# Fitting a nanobody to a Massilia cupredoxin

The site on this cupredoxin family copper-binding protein from Massilia posed a mixed chemical problem. Its loops set nonpolar side chains beside histidine, hydroxyl groups and exposed backbone, so a binder had to cover greasy surface while accommodating polar neighbours.

Target sequence: MAALGPAVQAAPAVHTVLIDGMRFIPQTVEVKAGDTVVWRNKDPFPHTATATQSGSGGPSSPAIAPGASWRFKAAKPGSYPYLCTLHSTMTATLVVK

Starting nanobody (VHH): DVQLVESGGGLVQPGGSLRLSCAASGFTVSLYAMGWFRQAPGKEREFIGAISGGSGKTYYADSEQGRFTISRDNSKNTLYLQMNSLRPEDTAVYYCAKDRRPYSERSGRRGGLYWGQGTLVTVSS

Here is the predicted structure of the unmutated complex.
């Protein structure tokens, strides 16, 4: 039931990146500043989501265990290439508008 | 064929230390991401830590809090787990695991693990 009071501000969106088959799906995810990105690991092995430029404002996850998820608030607009540090050819990009 | 043989398990008192070994054959350990897992009675298999292929960067489950160290000796084709400050809740069968794919694989092939047979660690007074 919607309230009849003042207009409700839109909540930031939540975006899911699936980790499956040693891939980030989608390989490029576009979000708006303030949105949350969730990496969900479907592989039987841990992975990371680690920005290639440290300190850039991109993701820097711990090991994301099999079956686990990791959440990241995308605060700063930019384009952030990232990879799994356990599998260096497993690459992706986070675009924050 | 790929084989992983864990050893070094045994009975140890709380506060003690053990070093587990995982002797690998049929592949070169430095080409694969590898990991340590454990399974306590009545529980699901639990991730402990991993080591990357190539650089050998290590990652640990948050629950270990710096008590465990993974290392790799490429000349002996062997992975190690040093466990310190052991507690009764560390009692489990410890497994070495190898990612099916080399760390540099580009094919997008689905992941999977090869497992060793395990080595039992019992922490008890």
């Amino acid at each position: 039931m919607a309230a009849l009071g003042p207009a409700v501000q839109a909540a930031p969106a939540v975006h899911t990146v699936l980790i499956d088959g040693m891939r980030f799906i989608p390989q490029t995810v576009e979000v708006k500043a303030g949105d949350t990105v969730v990496w969900r690991n479907k592989d039987p092995f841990p992975h990371t989501a680690t920005a290639t430029q440290s300190g850039s404002g991109g993701p820097s996850s711990p090991a994301i265990a099999p079956g686990a998820s990791w959440r990241f608030k995308a605060a700063k607009p930019g384009s952030y290439p990232y990879l799994c540090t356990l599998h260096s050819t497993m690459t992706a990009t986070l675009v924050v508008k | 064929d790929v084989q992983l043989v864990e050893s070094g398990g045994g009975l140890v008192q709380p506060g003690g230390s053990l070093r587990l070994s995982c002797a690998a054959s049929g592949f070169t350990v430095s080409l694969y991401a590898m990991g340590w897992f454990r399974q306590a009675p009545g529980k699901e298999r639990e991730f402990i830590g991993a080591i990357s292929g190539g650089s050998g960067k290590t990652y640990y489950a948050d629950s270990e809090q710096g008590r465990f160290t993974i290392s790799r000796d490429n000349s002996k084709n062997t992975l190690y787990l040093q466990m310190n400050s052991l507690r009764p809740e560390d009692t489990a069968v410890y497994y070495c695991a190898k990612d099916r794919r080399p760390y540099s694989e580009r094919s997008g092939r689905r992941g999977g693990l090869y497992w060793g047979q395990g080595t039992l660690v019992t922490v008890s007074s």

All structures and outcomes here were computed rather than measured, and real binding may differ. Numbering runs sequentially along each chain, without an antibody scheme. Each mutant was compared with its parent, the best design up to that point.

## 1. D99A

With D99A present, the binder's hold on the target was predicted to loosen greatly. Asp99, in CDR3, had formed a hydrogen bond with target His87. Alanine cannot make that bond, and the mutant could not be placed reliably on the target, suggesting that the carboxylate helped anchor the loop. The parent was kept.

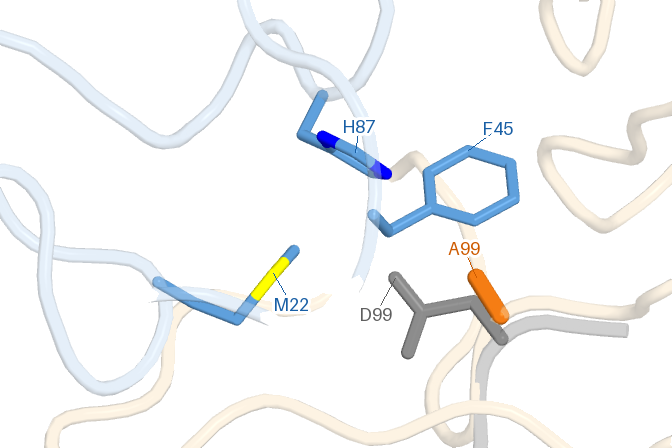
D99A near target Met22, Phe45 and His87, with the old side chain in gray, the new one in orange and target residues in blue. Only one of the repeated predictions is pictured each time, with dashes for its possible hydrogen bonds; only those that persist from model to model count as bonds in the text.

## 2. D99S/R101L/R106P/G108F

According to the structural model, D99S/R101L/R106P/G108F sharply decreased binding. In the parent's CDR3, Asp99 bonded to target His87, while Arg101 bonded to the backbone of target Gly21 and lay against Met22. Binder Arg106 and Gly108 only grazed the target. The mutant had no dependable binding geometry and was dropped. Losing Asp99 may have been enough, but the substitutions could not be judged separately.

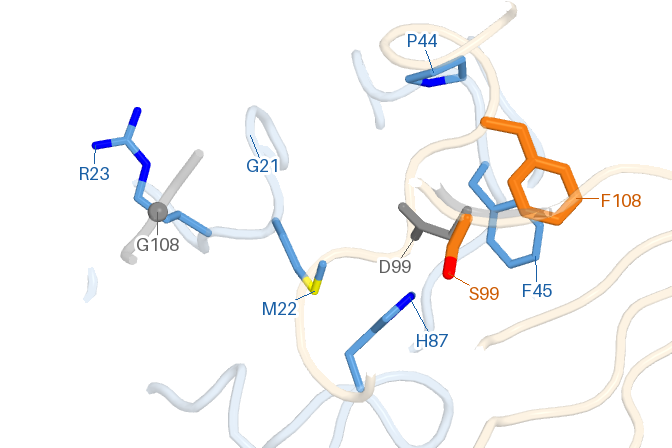
D99S and G108F, overlaid on the parent's pose, near target Gly21, Met22, Arg23 and His87.

## 3. A33L

For the A33L mutant, binding was expected to be far weaker than the parent's. Ala33, in CDR1, had rested against target Phe45 and His87, and with leucine no convincing complex emerged. The space beside those rings probably admitted a methyl group but not a larger, branched chain. Alanine stayed.

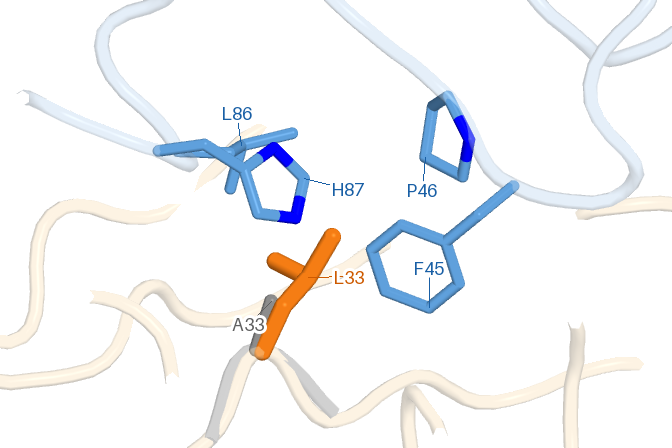
A33L, overlaid on the parent's pose, beside target Phe45, Pro46, Leu86 and His87.

## 4. Y59W

The computed verdict on Y59W was reduced binding. Tyr59, in CDR2, had covered target Thr48, Ala63 and Leu86 and hydrogen-bonded to Thr85. Tryptophan touched the same residues without that bond, and binder Ala50 lost contact with target Leu86. The larger ring apparently could not replace tyrosine's fit and hydroxyl group, so Tyr59 was retained.

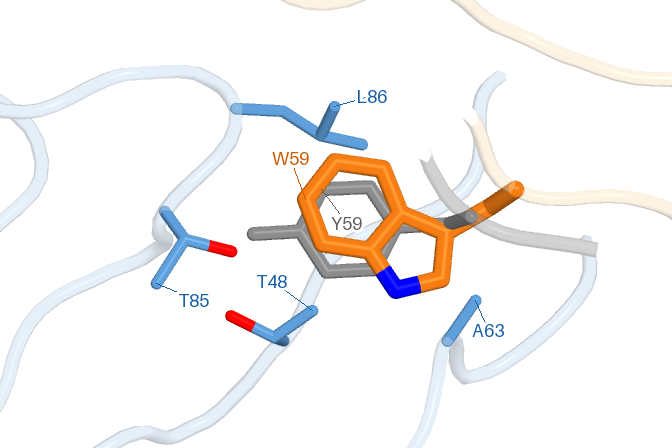
Y59W with target Thr48, Ala63, Thr85 and Leu86.

## 5. P102L

For predicted binding, P102L was essentially inconsequential. Pro102, in CDR3, had only brushed target Met22, and leucine found no lasting contact. Neither proline's rigidity nor leucine's added nonpolar surface seemed to matter at this edge of the interface. The substitution was not adopted.

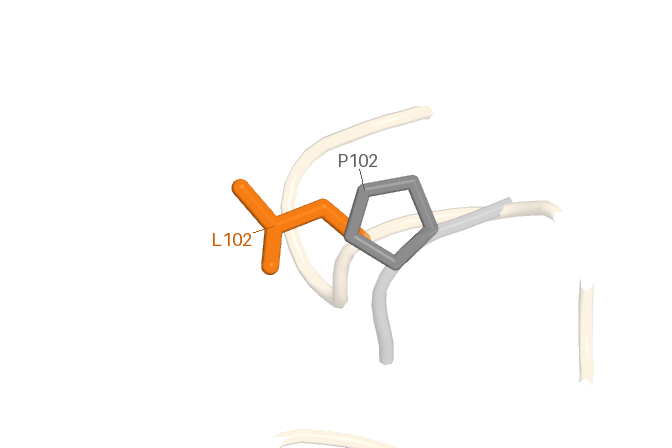
P102L, with no target residue near enough to be shown.

## 6. Y59K

With Y59K in place, the modelled hold on the target loosened severely. Lysine replaced the CDR2 tyrosine that had bonded to target Thr85 and lain across Thr48, Ala63 and Leu86, and the binder's placement became uncertain. A flexible, charged chain was probably a poor match for this uncharged patch, where even tryptophan had preserved the ring contacts. The parent stood.

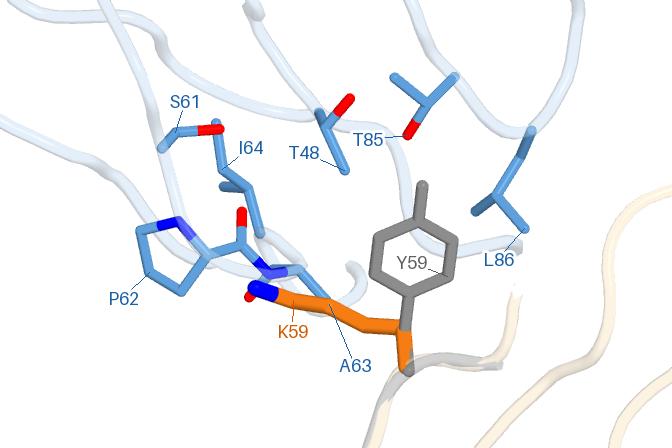
Y59K, overlaid on the parent's pose, among target residues including Thr48, Ala63, Thr85 and Leu86.

## 7. G108L

The structural model indicated that G108L decreased binding. Gly108, in CDR3, had skimmed target Gly21 and Arg23, and leucine kept only the faint contact with Arg23. So small a difference did not explain the loss, although the loop may have needed glycine's backbone freedom. Glycine was kept.

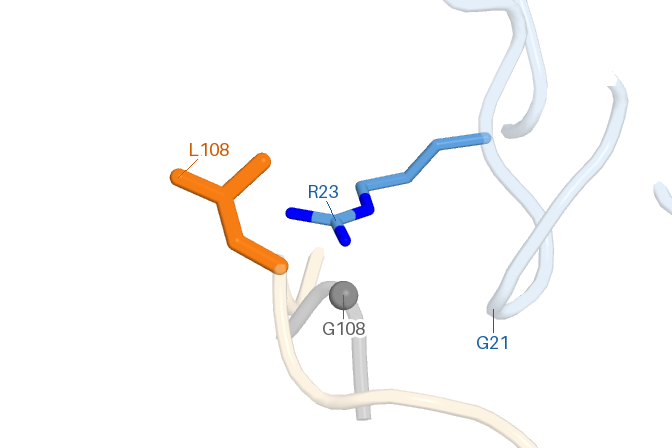
G108L next to target Gly21 and Arg23.

## 8. G54R/D99E/E105R/G111A

The G54R/D99E/E105R/G111A mutant was expected to bind more strongly than the parent. In CDR3, Glu99 kept the negative charge on a longer chain and leaned on target His87, where aspartate had made a hydrogen bond. Ala111 lightly touched target Asp43 and Pro44 as well as Gly21, which glycine had already grazed. Arg105 lost Glu105's backbone hydrogen bond to target Thr89 and brought a like charge near target Arg23. In CDR2, position 54 had no stable contact before or after.

These mixed changes did not clearly account for the gain, and no substitution could be credited alone. All four were carried into the new parent.

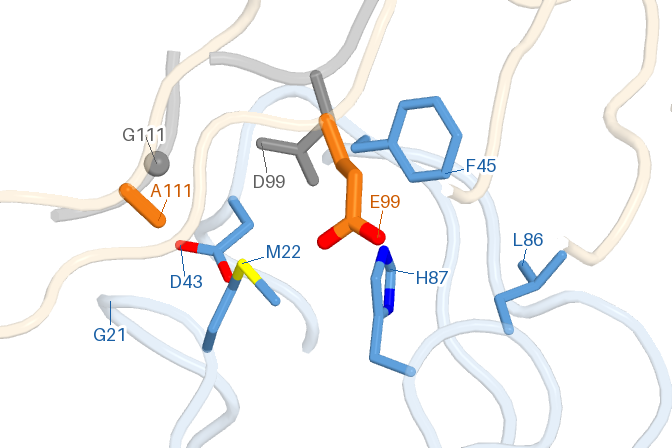
D99E and G111A with target Gly21, Met22, Asp43, Phe45, Leu86 and His87.

## 9. M34D/R100E/P102L/L113Y

The predicted verdict on M34D/R100E/P102L/L113Y was reduced binding. In CDR3, Tyr113 covered target Pro44 and Phe45 as leucine had, Glu100 lost arginine's slight contact with target Met22, and position 102 remained unengaged. In CDR1, Asp34 grazed target Phe45 just as methionine had. The contacts explained little. Residue 34 usually points into a nanobody's core, where a charge would be costly, but it was not isolated here. The set was discarded.

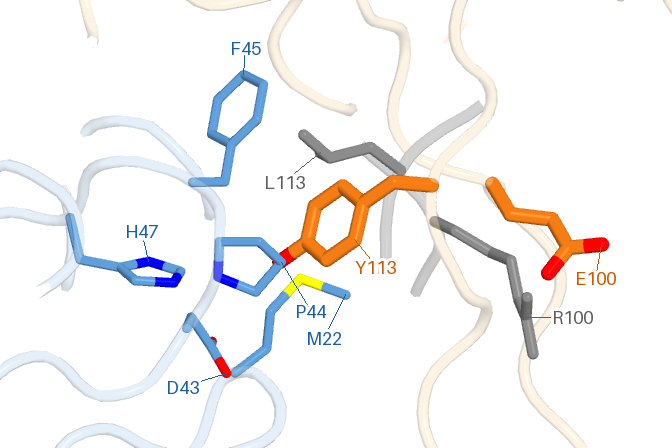
L113Y and R100E near target Met22, Asp43, Pro44, Phe45 and His47.

## 10. G112S

For modelled binding, G112S was beneficial. Both glycine and serine at this CDR3 position made only glancing contact with target Pro44, so no new interaction accounted for the result. Serine allows fewer backbone conformations and may have steadied the loop. This mutant became the parent.

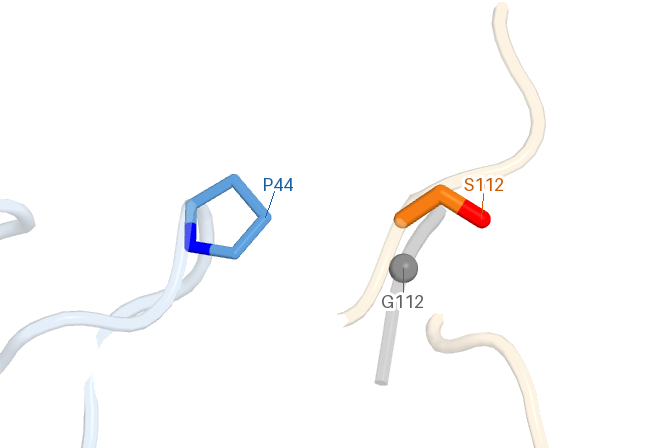
G112S beside target Pro44.

## 11. G53P/R100N/R105E/R109K

Once G53P/R100N/R105E/R109K was introduced, the binder's grip was predicted to slacken. Pro53, in CDR2, reached target Leu86, which glycine had not, and binder Pro102 gained contact with target Met22. The substituted CDR3 positions had no persistent target contact before or after. The added packing thus failed to explain the outcome; backbone strain or the loss of positive charge may have outweighed it. None of these substitutions was kept.

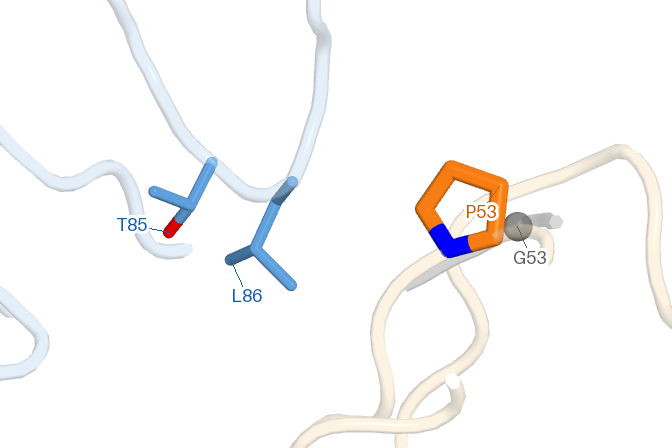
G53P near target Thr85 and Leu86.

## 12. S52A

According to the structural model, S52A increased binding. This CDR2 residue sat against target Leu86 both before and after. Removing the hydroxyl probably spared the cost of burying a polar group against leucine, while keeping the side chain small. Ala52 was carried forward in the new parent.

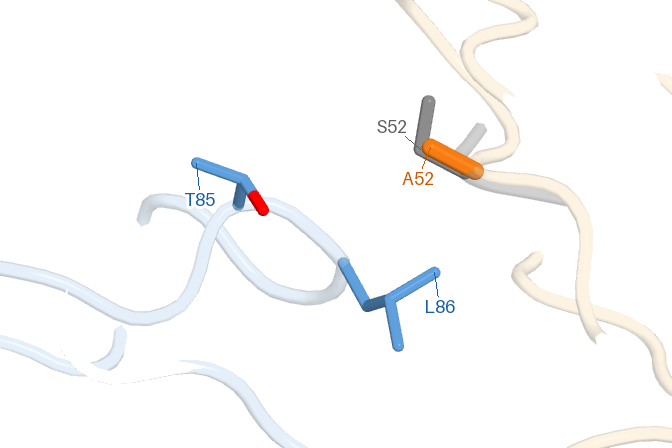
S52A alongside target Thr85 and Leu86.

## 13. R54N

For the R54N mutant, expected binding was about on par with the parent's. By this stage Arg54, in CDR2, had acquired a hydrogen bond to target Ser88, whereas the shorter asparagine made no sustained contact. That bond seemed to be worth little, as is common where water competes for the same groups. Arg54 remained.

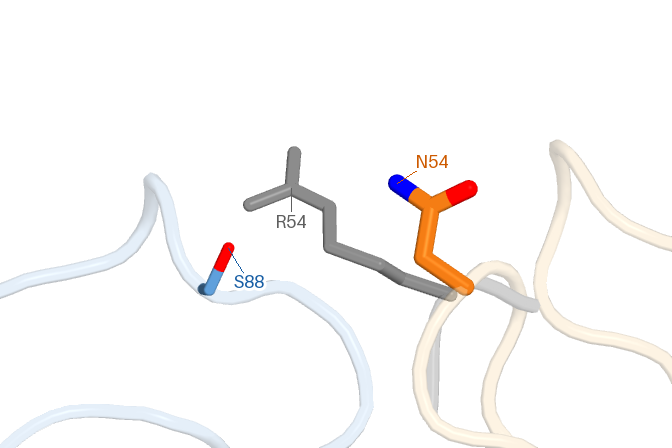
R54N with target Ser88.

## 14. L113N

The computed verdict on L113N was roughly unchanged binding. Asparagine preserved this CDR3 position's packing against target Pro44 and Phe45 and added a hydrogen bond to the Pro44 backbone. Elsewhere, binder Phe37 moved from target Phe45 to Pro66, and binder Ala50 lost contact with Phe45. Binder Glu99 traded its hydrogen bond to target His87 for packing against His87 and Phe45. Gains and losses may have cancelled, and Leu113 was retained.

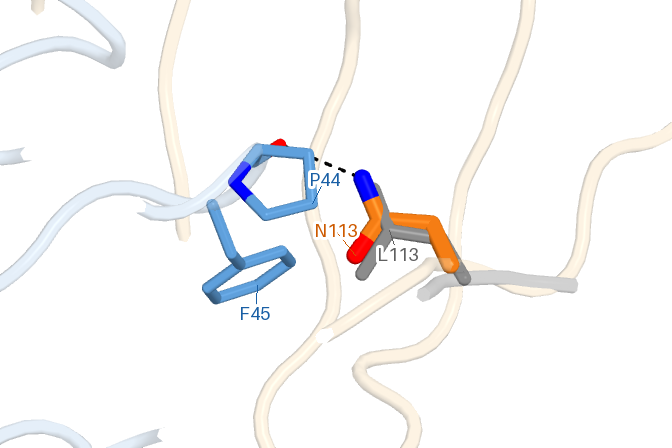
L113N beside target Pro44 and Phe45.

## 15. V29L/A52S/R54G/A111G

For predicted binding, V29L/A52S/R54G/A111G was harmful. Ser52 returned a hydroxyl to the contact with target Leu86, Gly54 gave up the bond to target Ser88, and Gly111 lost the packing that alanine had by then made against target Asp43 and Pro44. Position 29, in CDR1, had no steady contact either way. The earlier single substitutions pointed to position 52 more than 54, though the other changes may have contributed. The parent was kept.

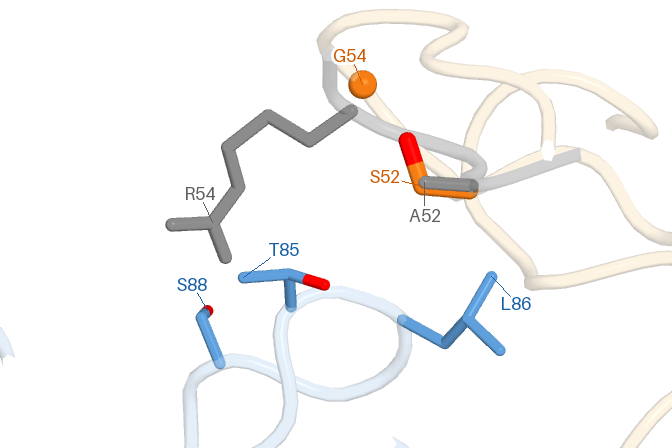
A52S and R54G near target Thr85, Leu86 and Ser88.

## 16. Y103F

With Y103F present, the binder's hold was predicted to stay much the same. Neither ring at this CDR3 position engaged the target consistently, so the tyrosine hydroxyl apparently had no interface role to lose. The substitution was not taken forward.

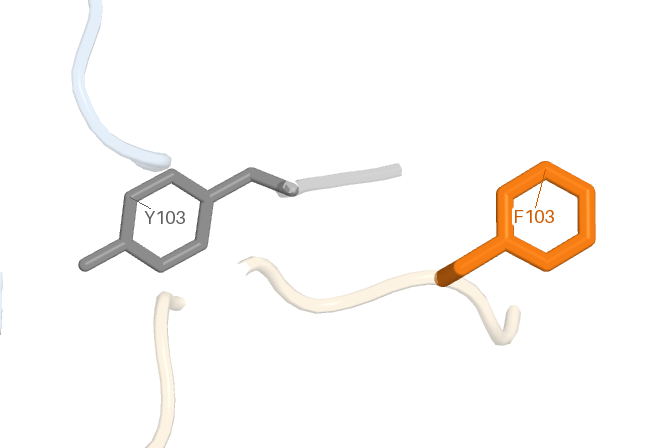
Y103F, with the parent overlaid on the mutant's pose and no target residue close enough to draw.

## 17. G35Q

In the structural model, G35Q greatly decreased binding. Gly35, in CDR1, had lain just within reach of target Phe45. Glutamine pressed against target Pro46, but the binder shifted, separating its Phe37 from target Phe45 and breaking the bond from its Glu99 to target His87. Glycine probably left room for the target loop to seat closely, and it was retained.

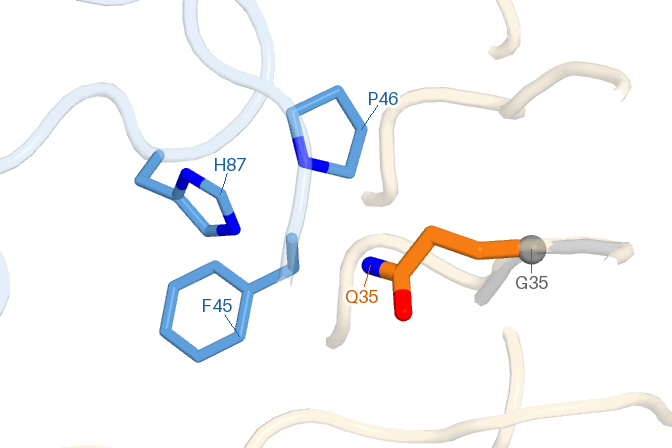
G35Q with target Phe45, Pro46 and His87.

## 18. M34I

The M34I mutant was expected to bind about as well as the parent. Isoleucine, like methionine, made only marginal contact with target Phe45 from CDR1. Exchanging one nonpolar chain for another seemed to be tolerated here, and Met34 stayed.

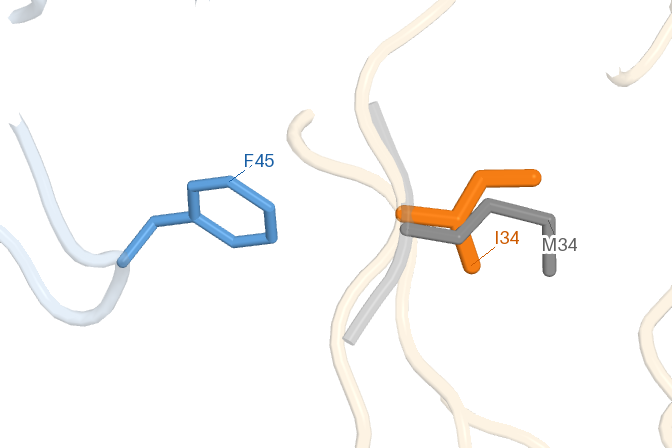
M34I near target Phe45.

## What this target wanted from a binder

The best design was mutant 12, carrying S52A/G54R/D99E/E105R/G111A/G112S relative to the start. It was predicted to bind far better than the starting nanobody, with moderate confidence in the modelled interface.

Final sequence: DVQLVESGGGLVQPGGSLRLSCAASGFTVSLYAMGWFRQAPGKEREFIGAIAGRSGKTYYADSEQGRFTISRDNSKNTLYLQMNSLRPEDTAVYYCAKERRPYSRRSGRRASLYWGQGTLVTVSS

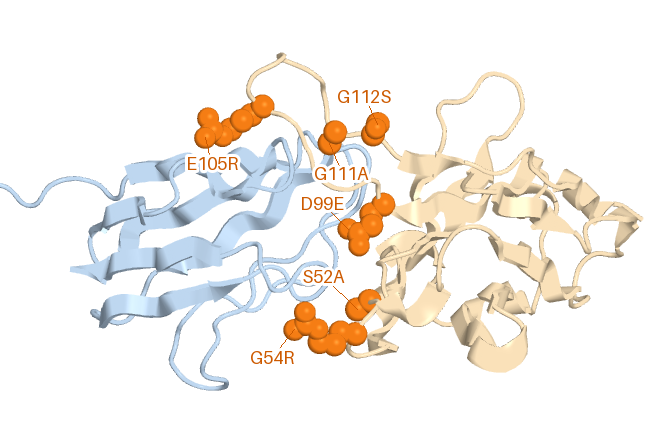
The whole final complex, with the target in pale blue, the binder in pale orange and side chains that differ from the start as orange spheres.

The predictions favored small nonpolar residues around target Phe45 and Leu86, supplied by binder Ala33, Ala50 and Ala52, with Gly35 apparently leaving clearance. Aromatic residues extended the interface. Framework Phe37 met target Phe45, and framework Phe47 covered target Pro46, Ala63, Ala65 and Pro66, although neither was varied. At binder position 59, tyrosine was preferred, combining a flat ring with a hydrogen bond to target Thr85.

In CDR3, the predictions favored an acidic residue at 99 facing target His87, and serine over glycine at 112. Binder Ala111 and Leu113 covered the target's Asp43 to Phe45 stretch, with asparagine also accepted at 113. Binder positions 54, 102 and 103 tolerated the single substitutions tried, as did 34 with isoleucine.

The changes to avoid, on these predictions, were added bulk at binder positions 33 and 35, leucine at 108, tryptophan or lysine at 59, a hydroxyl at 52 and removal of the carboxylate at 99.